# A nanobody against the N-terminal helices of toxin YoeB

The surface covered by this nanobody lay near the N-terminus of toxin YoeB from Candidatus Daviesbacteria. It combined a loop with exposed backbone groups, a hydrophobic patch between that loop and the helices that follow, and a helical face bearing both acidic and basic side chains.

Target sequence: MNLDPLRPKTVKYLQNHNLTTKFEKQVELLLRDFRHPGLHNELLEPKEFGVRSFRINRSYRALFIYDQDMDTIRIVKITKHYQ

Starting nanobody, numbered sequentially along the chain rather than by an antibody scheme: QVQLQESGGGLVQAGGSLRLSCAASGGFSNNYLLAWFRQAPGKAREFAAGIDWRSGRTDYEDSVKGRFTISRDNAKNTMYLQMNSLKPEDTAVYYCAARFSVFGELDFPESKMKYWGKGTQVTVSS

Computed backbone of the complex, before any changes:
Amino acid sequence: MNLDPLRPKTVKYLQNHNLTTKFEKQVELLLRDFRHPGLHNELLEPKEFGVRSFRINRSYRALFIYDQDMDTIRIVKITKHYQ
Amino acid sequence: QVQLQESGGGLVQAGGSLRLSCAASGGFSNNYLLAWFRQAPGKAREFAAGIDWRSGRTDYEDSVKGRFTISRDNAKNTMYLQMNSLKPEDTAVYYCAARFSVFGELDFPESKMKYWGKGTQVTVSS
């Protein structure tokens, strides 16, 4: 399982919020153990869009799509927990 | 966890050549940067050469540029270091190292290299 390259705006957002180290740790864990409990990996509504989230820290989550055919993860956006 | 195993070290005369191998396993993917570090007797461990596994982009320490070539075999998850025109100052323990990298930077700071092999000795005699 591989991660698609992050968009420049996603990289900048992670840097500006001091999330780069924790995000990198969590996404490496996601690629190794997709269902690891510490990720809090959730399929979001509406479920037909296939958008999932995983926890970066207590305040931030990453929204992503898993492409089964390519066995790849694509990060859609980074969001604060209450969004 | 990613596991790294070096091989191919040995004794060689100055001006000679050696090829090192590093086999990666244990959850390895194209999101890793791999590098060769070396530690000469009495010196700190230093970056020698590195590769971005996905793109194949490479970087070299100035003292090895033009003499050392890093390459990869994706089918075997193996990185190589071809060392030509070897000098006595190339004598060191050579370590394979890996880091997970998702930010597109081609950089190999020792403190960010999470996975390390046990090293292989290279000795260059005059």

Every structure and every effect on binding described here was computed, and none was measured.

In the starting model, the binder's CDR1 and CDR2 met the target's N-terminal loop. CDR3 supplied the hydrophobic side chains Phe100, Val102 and Phe103, while the binder's Tyr32, Lys114 and Tyr115 converged on target Glu28. Each mutant was made from the incumbent, meaning the best nanobody up to that point.

## CDR3 on the helical surface

The first mutant, Y32F with F100V and F103D, scored far below the starting design. Binder Tyr32 had hydrogen-bonded to target Glu28, Phe100 had lain across the target's Glu24, Val27, Glu28 and Leu31, and Phe103 had covered its Leu6, Val11 and Leu14. The mutant could not be placed reliably. Putting a carboxylate against a hydrophobic patch was plausibly costly, but the lost hydroxyl and the smaller side chain at 100 may also have mattered.

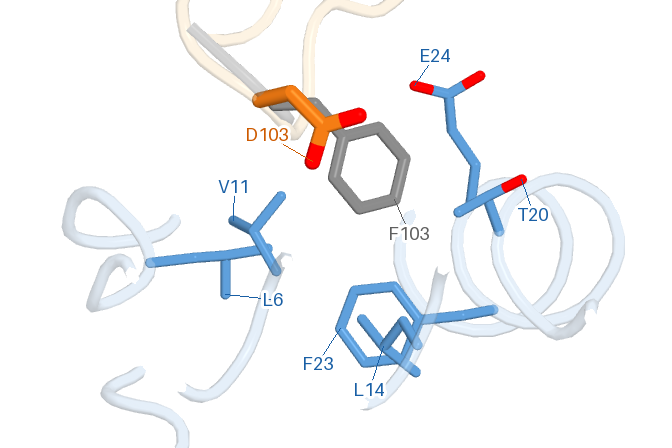
F103D, laid onto the earlier pose near target Leu6, Val11 and Leu14, with the old side chain gray, the new one orange and target residues blue. Here and below, any dashes link polar atoms that lie close in one sampled model; only those that persist from model to model count as bonds in the text.

With R99H, V102K and F103H, predicted affinity held about level, and the incumbent stayed. Binder Arg99 had only grazed the target, but Val102 had nestled against target Leu3, Leu6 and Phe23. The mutant docked differently, with Lys102 against target Phe34 and His103 brushing target Arg35 and Arg52. The tie therefore did not show that the original patch accepted polar side chains.

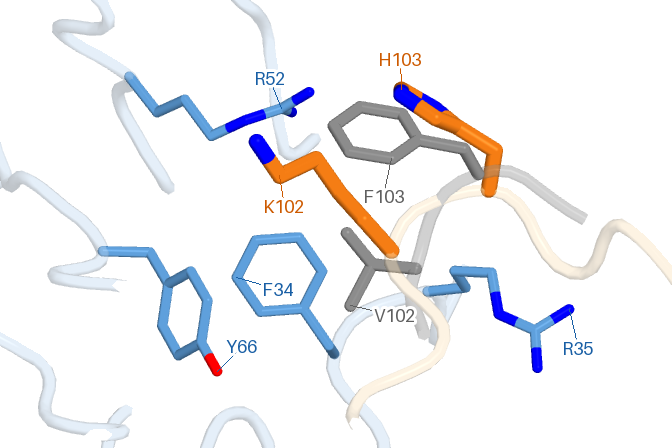
V102K and F103H near target Phe34, Arg35 and Arg52, with the old binder laid onto the new pose.

Predicted affinity fell with Y32R, F103L and Y115L. The new Arg32 formed a salt bridge to target Glu28, but that glutamate lost both its hydrogen bond from binder Tyr115 and its salt bridge to binder Lys114. Leu103 reached only target Val11 and Thr20. One attractive new charge pair had come alongside several lost contacts.

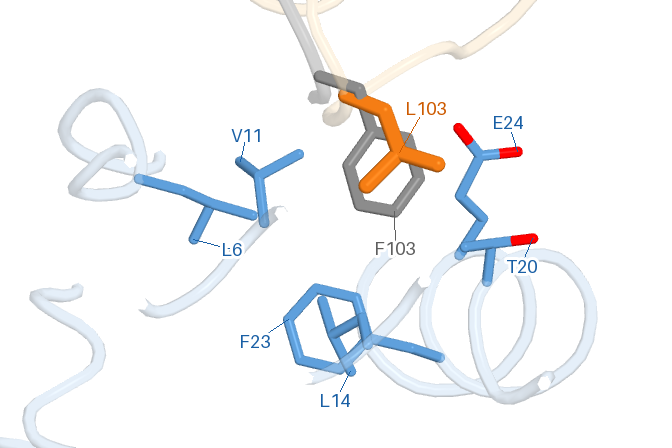
F103L beside target Leu6, Val11, Leu14 and Thr20.

N30L, R99S and F100Y together scored far below the incumbent and gave no dependable pose. Binder Asn30 had rested on target Asn2, whereas Arg99 had made little contact. Tyrosine adds only a hydroxyl to Phe100, but that group may have been hard to accommodate near target Val27 and Leu31; the combination left this unproven.

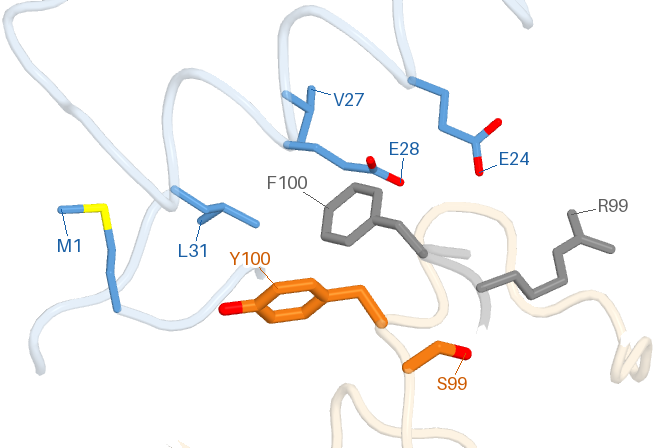
F100Y and R99S with target Glu24, Val27, Glu28 and Leu31.

## The N-terminal loop and the patch around target Thr20

The mutant carrying F28N, S29L and F103L scored above the starting design and became the incumbent. In CDR1, Phe28 had lacked a stable partner, whereas Asn28 hydrogen-bonded to target Asn2; Leu29 made no lasting contact. In CDR3, Leu103 touched only target Thr20, much less than the phenylalanine had covered. Binder Asn30 also lost its backbone bond to target Asn2, and Val102 its contact with target Leu3. The new polar pairing may have helped, but the contacts alone did not account for the gain.

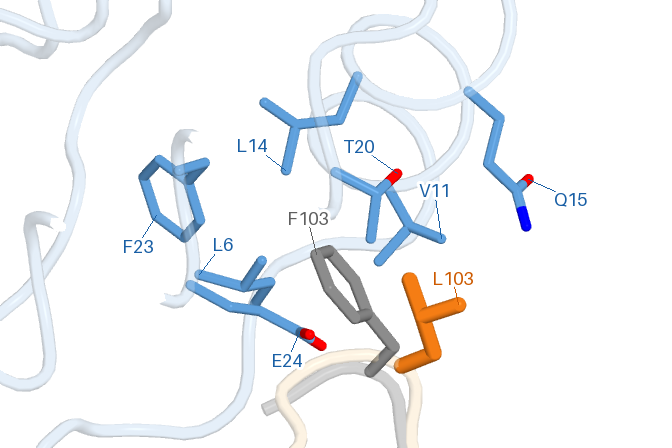
F103L among target Val11, Gln15 and Thr20.

Two reversions, N28F and L103F, combined with S101G, made predicted affinity fall. Phe28 lay against target Met1 and Asn2 without the hydrogen bond, and Phe103 spread over the hydrophobic patch again. Although other contacts appeared too, binder Val102 lost its packing and backbone hydrogen bond to target Glu24, perhaps because the adjacent glycine loosened CDR3. Broader coverage had not meant a better score.

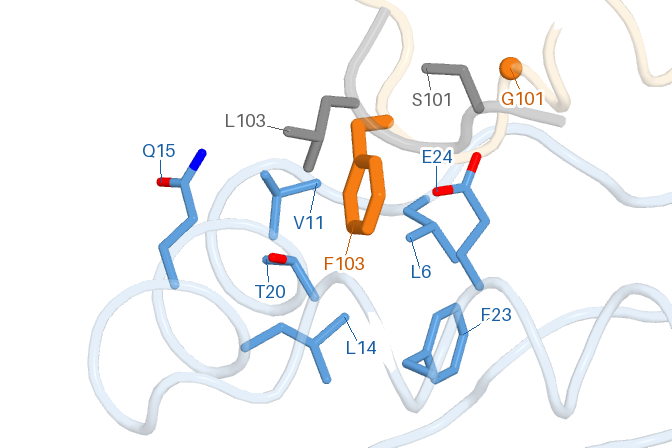
L103F and S101G near target Leu6, Val11, Phe23 and Glu24.

N28T alone left the score essentially unchanged, so Asn28 was kept. Threonine also hydrogen-bonded to target Asn2, suggesting that either small polar side chain could serve at this edge of the interface.

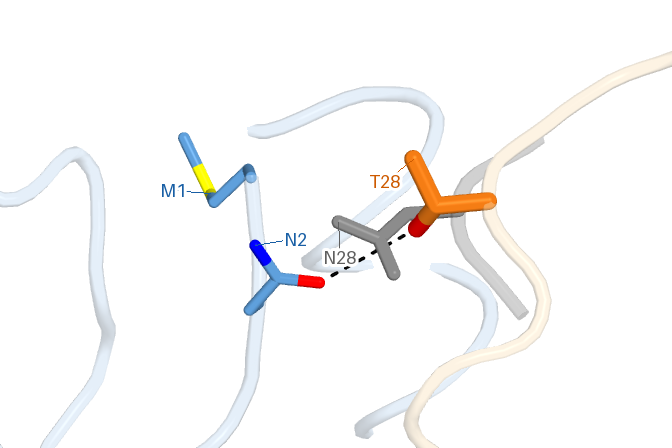
N28T next to target Met1 and Asn2.

R54I, R99K and L103I scored level with the incumbent and were not carried forward. In CDR2, Arg54's hydrogen bond to the backbone of target Leu3 disappeared. So did the salt bridge that binder Arg99 had by then formed with target Glu24, and the bond from Asn28 to target Asn2. Added hydrophobic packing may have compensated, since Ile103 reached target Val11 and Val102 regained target Leu3.

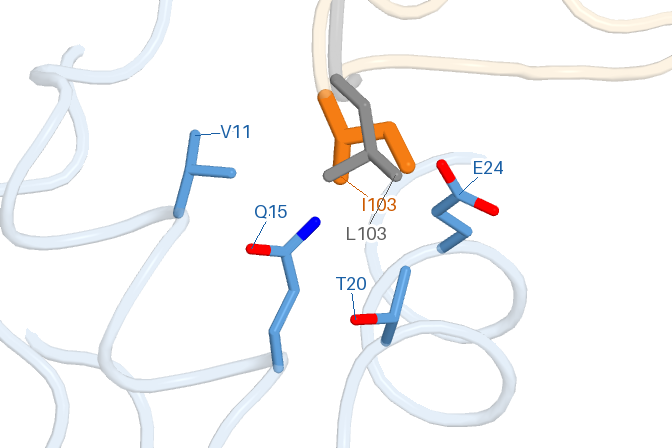
L103I with target Val11, Gln15 and Thr20.

When R54F was tried by itself, predicted affinity fell. Arginine had bonded to the backbone of target Leu3 and leaned on Pro5, while phenylalanine held on to neither. Binder Leu103 did gain contact with target Val11. Losing a long hydrogen-bond donor probably contributed, although isoleucine had lost the same contacts at no net cost. Either its companion substitutions had made up the difference, or an aromatic ring suited this position less well.

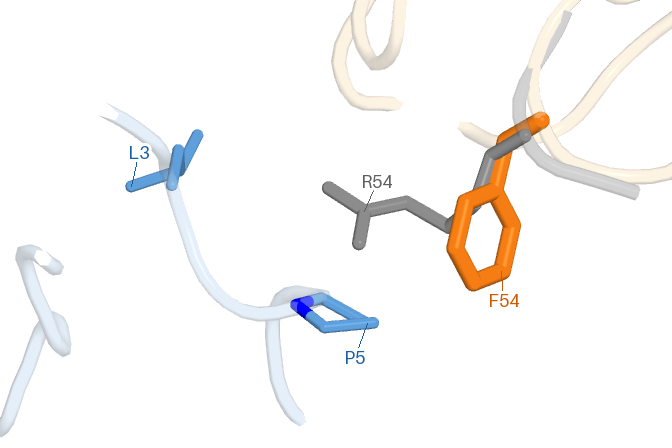
R54F beside target Leu3 and Pro5.

## The charged helical face and its surroundings

Predicted affinity rose with G104T, P109D and K114D, and all three CDR3 substitutions entered the incumbent. Positions 104 and 109 had no persistent target contact before or after. Lys114 had paired with target Glu28 while sitting near the like charge of target Arg32; Asp114 paired with target Lys25 instead, while sitting near Glu28. The new balance of attraction and repulsion may have been more favorable, but the other two substitutions could have acted through loop shape.

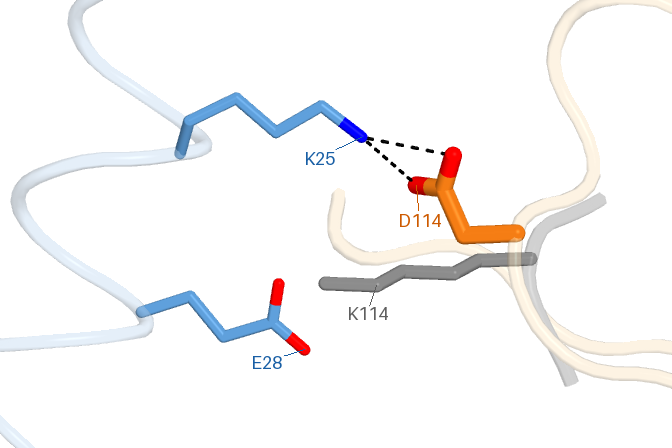
K114D with target Lys25 and Glu28.

N28E, N31M and V102W sent the score far below the incumbent's, and no trustworthy pose emerged. Binder Asn28 and Asn31 had held target Asn2 and Leu3, and Val102 had fitted against the target's Leu6, Phe23 and Glu24. Tryptophan may simply have been too large for a valine's space, though the CDR1 changes could have shared the blame.

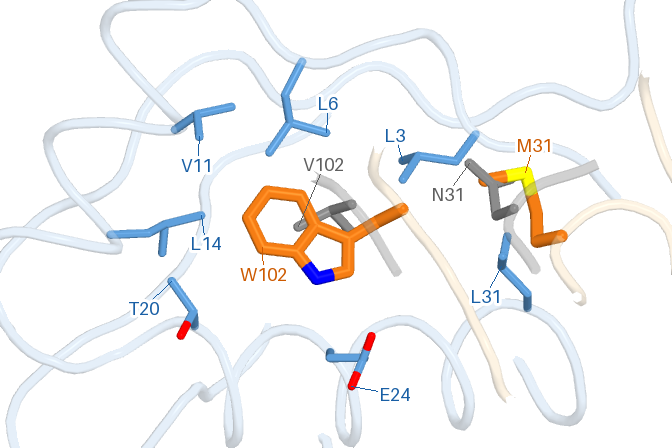
V102W and N31M near target Leu3, Leu6 and Glu24.

The single substitution S101T scored above the incumbent and was adopted. Ser101 had only brushed target Glu24, whereas Thr101 hydrogen-bonded to it, and binder Arg99 gave up its salt bridge to the same glutamate. Here the gain belonged to one substitution. Threonine's branching methyl group may have held the hydroxyl toward the carboxylate more steadily than serine could.

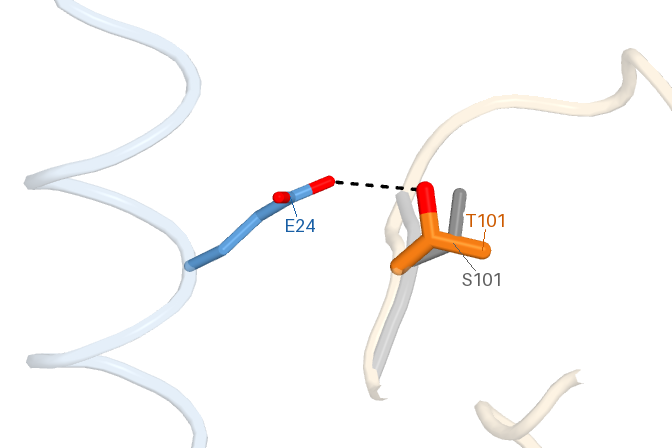
S101T beside target Glu24.

Predicted affinity fell steeply for R99N, F100R and T101E, and the binder's placement became uncertain. The mutant replaced the ring lying along the helix with a charged chain, and the hydroxyl bonded to target Glu24 with a carboxylate. Lost packing and repulsion between acids were both likely causes; binder Arg99 had had little contact to lose.

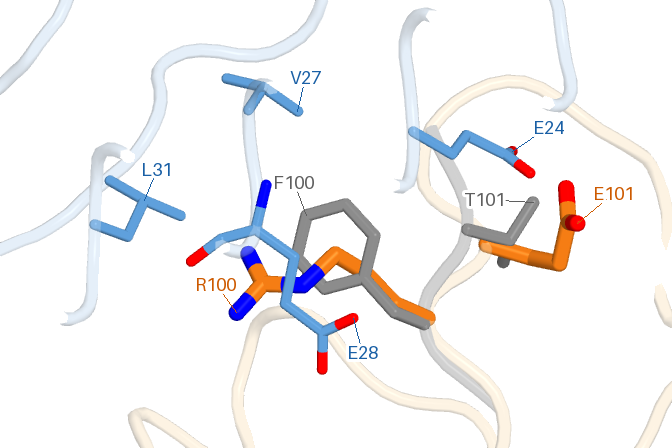
F100R and T101E laid onto the earlier pose, with target Glu24, Val27, Glu28 and Leu31.

## The two flanks of the site

Three aromatic substitutions, N28F, R54Y and L103F, scored far below the incumbent. Asn28 had hydrogen-bonded to target Asn2 and the backbone of Met1, but Phe28 merely skimmed Met1. Tyr54 lost the bond to target Leu3, and binder Asn31 left that residue too. On the other flank, Phe103 added packing against target Val11 and Glu24. This and the contacts regained by binder Arg99 and Val102 apparently could not offset the lost polar hold on the N-terminal loop.

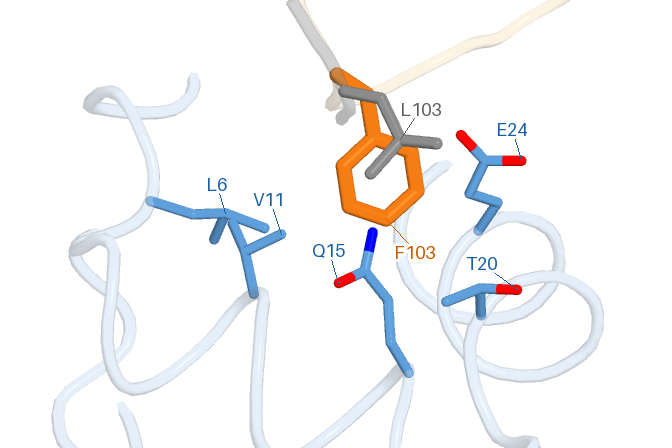
L103F among target Val11, Thr20 and Glu24.

## Around target Glu24 and Glu28

With F100N, T101L and Y115L, predicted affinity fell sharply, and the model settled on no clear pose. Asparagine offered little of Phe100's nonpolar surface, and the leucines lacked the hydroxyls that had bonded to target Glu24 and Glu28. Any of these losses could have contributed.

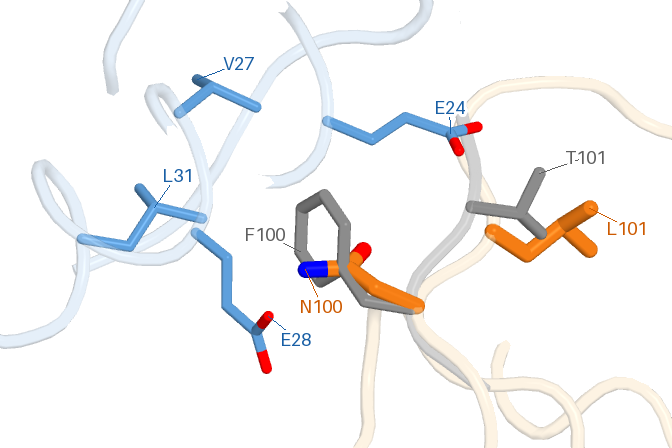
F100N and T101L laid onto the earlier pose, near target Glu24, Val27 and Leu31.

The Y32K, F100G and T101V mutant also scored far below the incumbent, without a reliable pose. Glycine removed the side chain at 100 altogether, and valine kept threonine's shape but not its ability to bond to target Glu24. Lysine could in principle have replaced Tyr32 as a partner for target Glu28, but it did not rescue the combination.

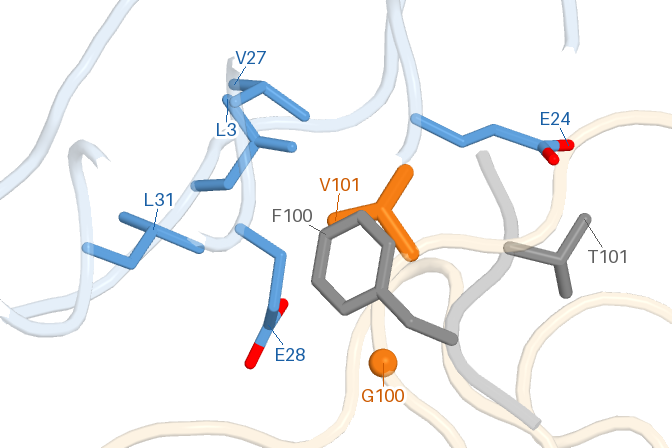
T101V and F100G with target Glu24, Val27, Glu28 and Leu31.

A large fall in predicted affinity followed F100Y, L103D and Y115L, again with the pose unresolved. The mutant added a hydroxyl to the central ring, put a charge where Leu103 had met target Thr20, and removed Tyr115's bond and packing against target Glu28. Each of the new residues had appeared in an earlier lower-scoring mutant, but never alone.

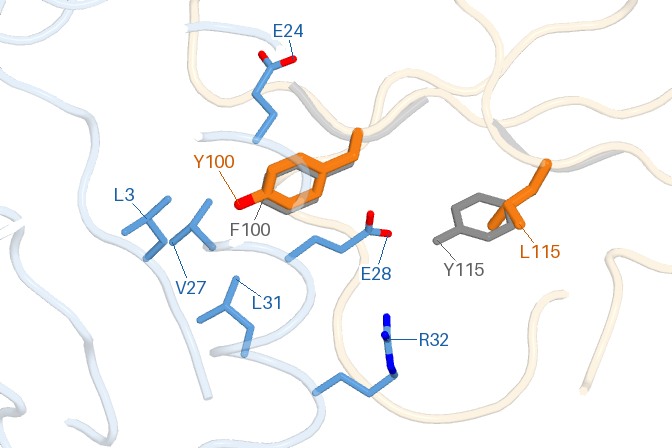
F100Y and Y115L laid onto the earlier pose, near target Val27, Glu28, Leu31 and Arg32.

N31M, T101K and Y115H scored far below the incumbent and could not be docked with confidence, even with Phe100 intact. Binder Asn31 had packed against target Leu3, while Thr101 and Tyr115 had bonded to the target's two glutamates. Lysine and histidine can both partner a carboxylate, so the result hinted that reach and geometry mattered as well as charge, although Met31 could also have been responsible.

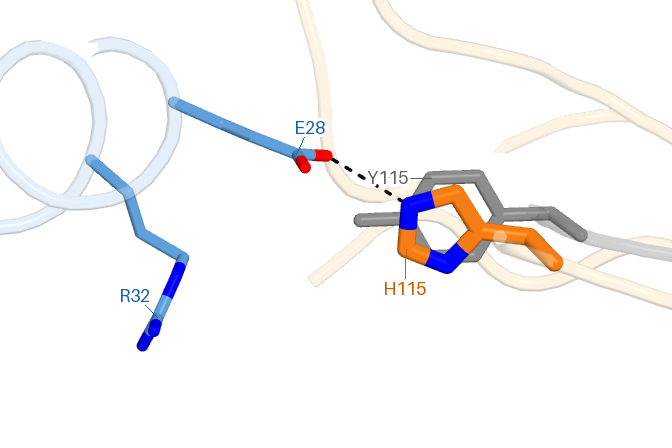
Y115H beside target Glu28 and Arg32.

## What this surface favored

The best design overall carried F28N, S29L, S101T, F103L, G104T, P109D and K114D. It scored far above the starting nanobody, and its interface was predicted with confidence.

Final sequence: QVQLQESGGGLVQAGGSLRLSCAASGGNLNNYLLAWFRQAPGKAREFAAGIDWRSGRTDYEDSVKGRFTISRDNAKNTMYLQMNSLKPEDTAVYYCAARFTVLTELDFDESKMDYWGKGTQVTVSS

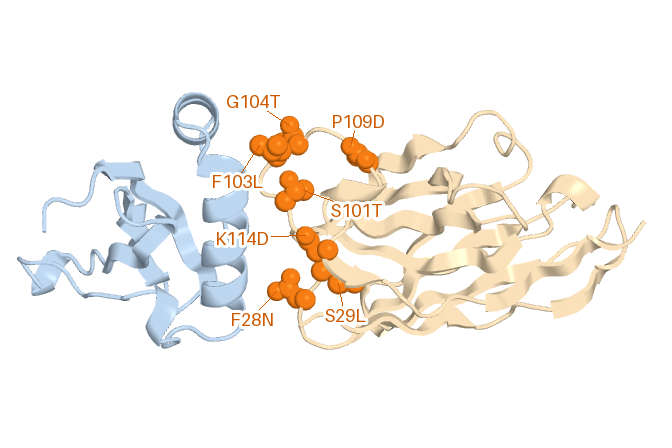
The whole final complex, with the target pale blue, the binder pale orange and the side chains that differ from the start as orange spheres.

The predictions favored a hydrophobic CDR3 center: Phe100 across target Val27 and Leu31, a compact Val102 against target Leu6 and Phe23, and an aliphatic residue such as Leu103 at target Thr20. Around that center, they favored hydroxyl groups facing the acids, with binder Thr101 on target Glu24 and binder Tyr32 and Tyr115 on target Glu28. An aspartate at 114 facing target Lys25 belonged to a favorable combination. At the target's N-terminal loop, the preferred binder residues were a small polar one at 28, asparagine or threonine, and arginine at 54.

The predictions argued against an aromatic ring at binder position 54 and, less directly, against aspartate at 103, great bulk at 102, methionine at 31 and loss of the hydroxyls at 32, 101 or 115. Every mutant that replaced Phe100 scored far lower, but each carried other substitutions as well. The preferences demonstrated by single substitutions were threonine over serine at 101 and arginine over phenylalanine at 54.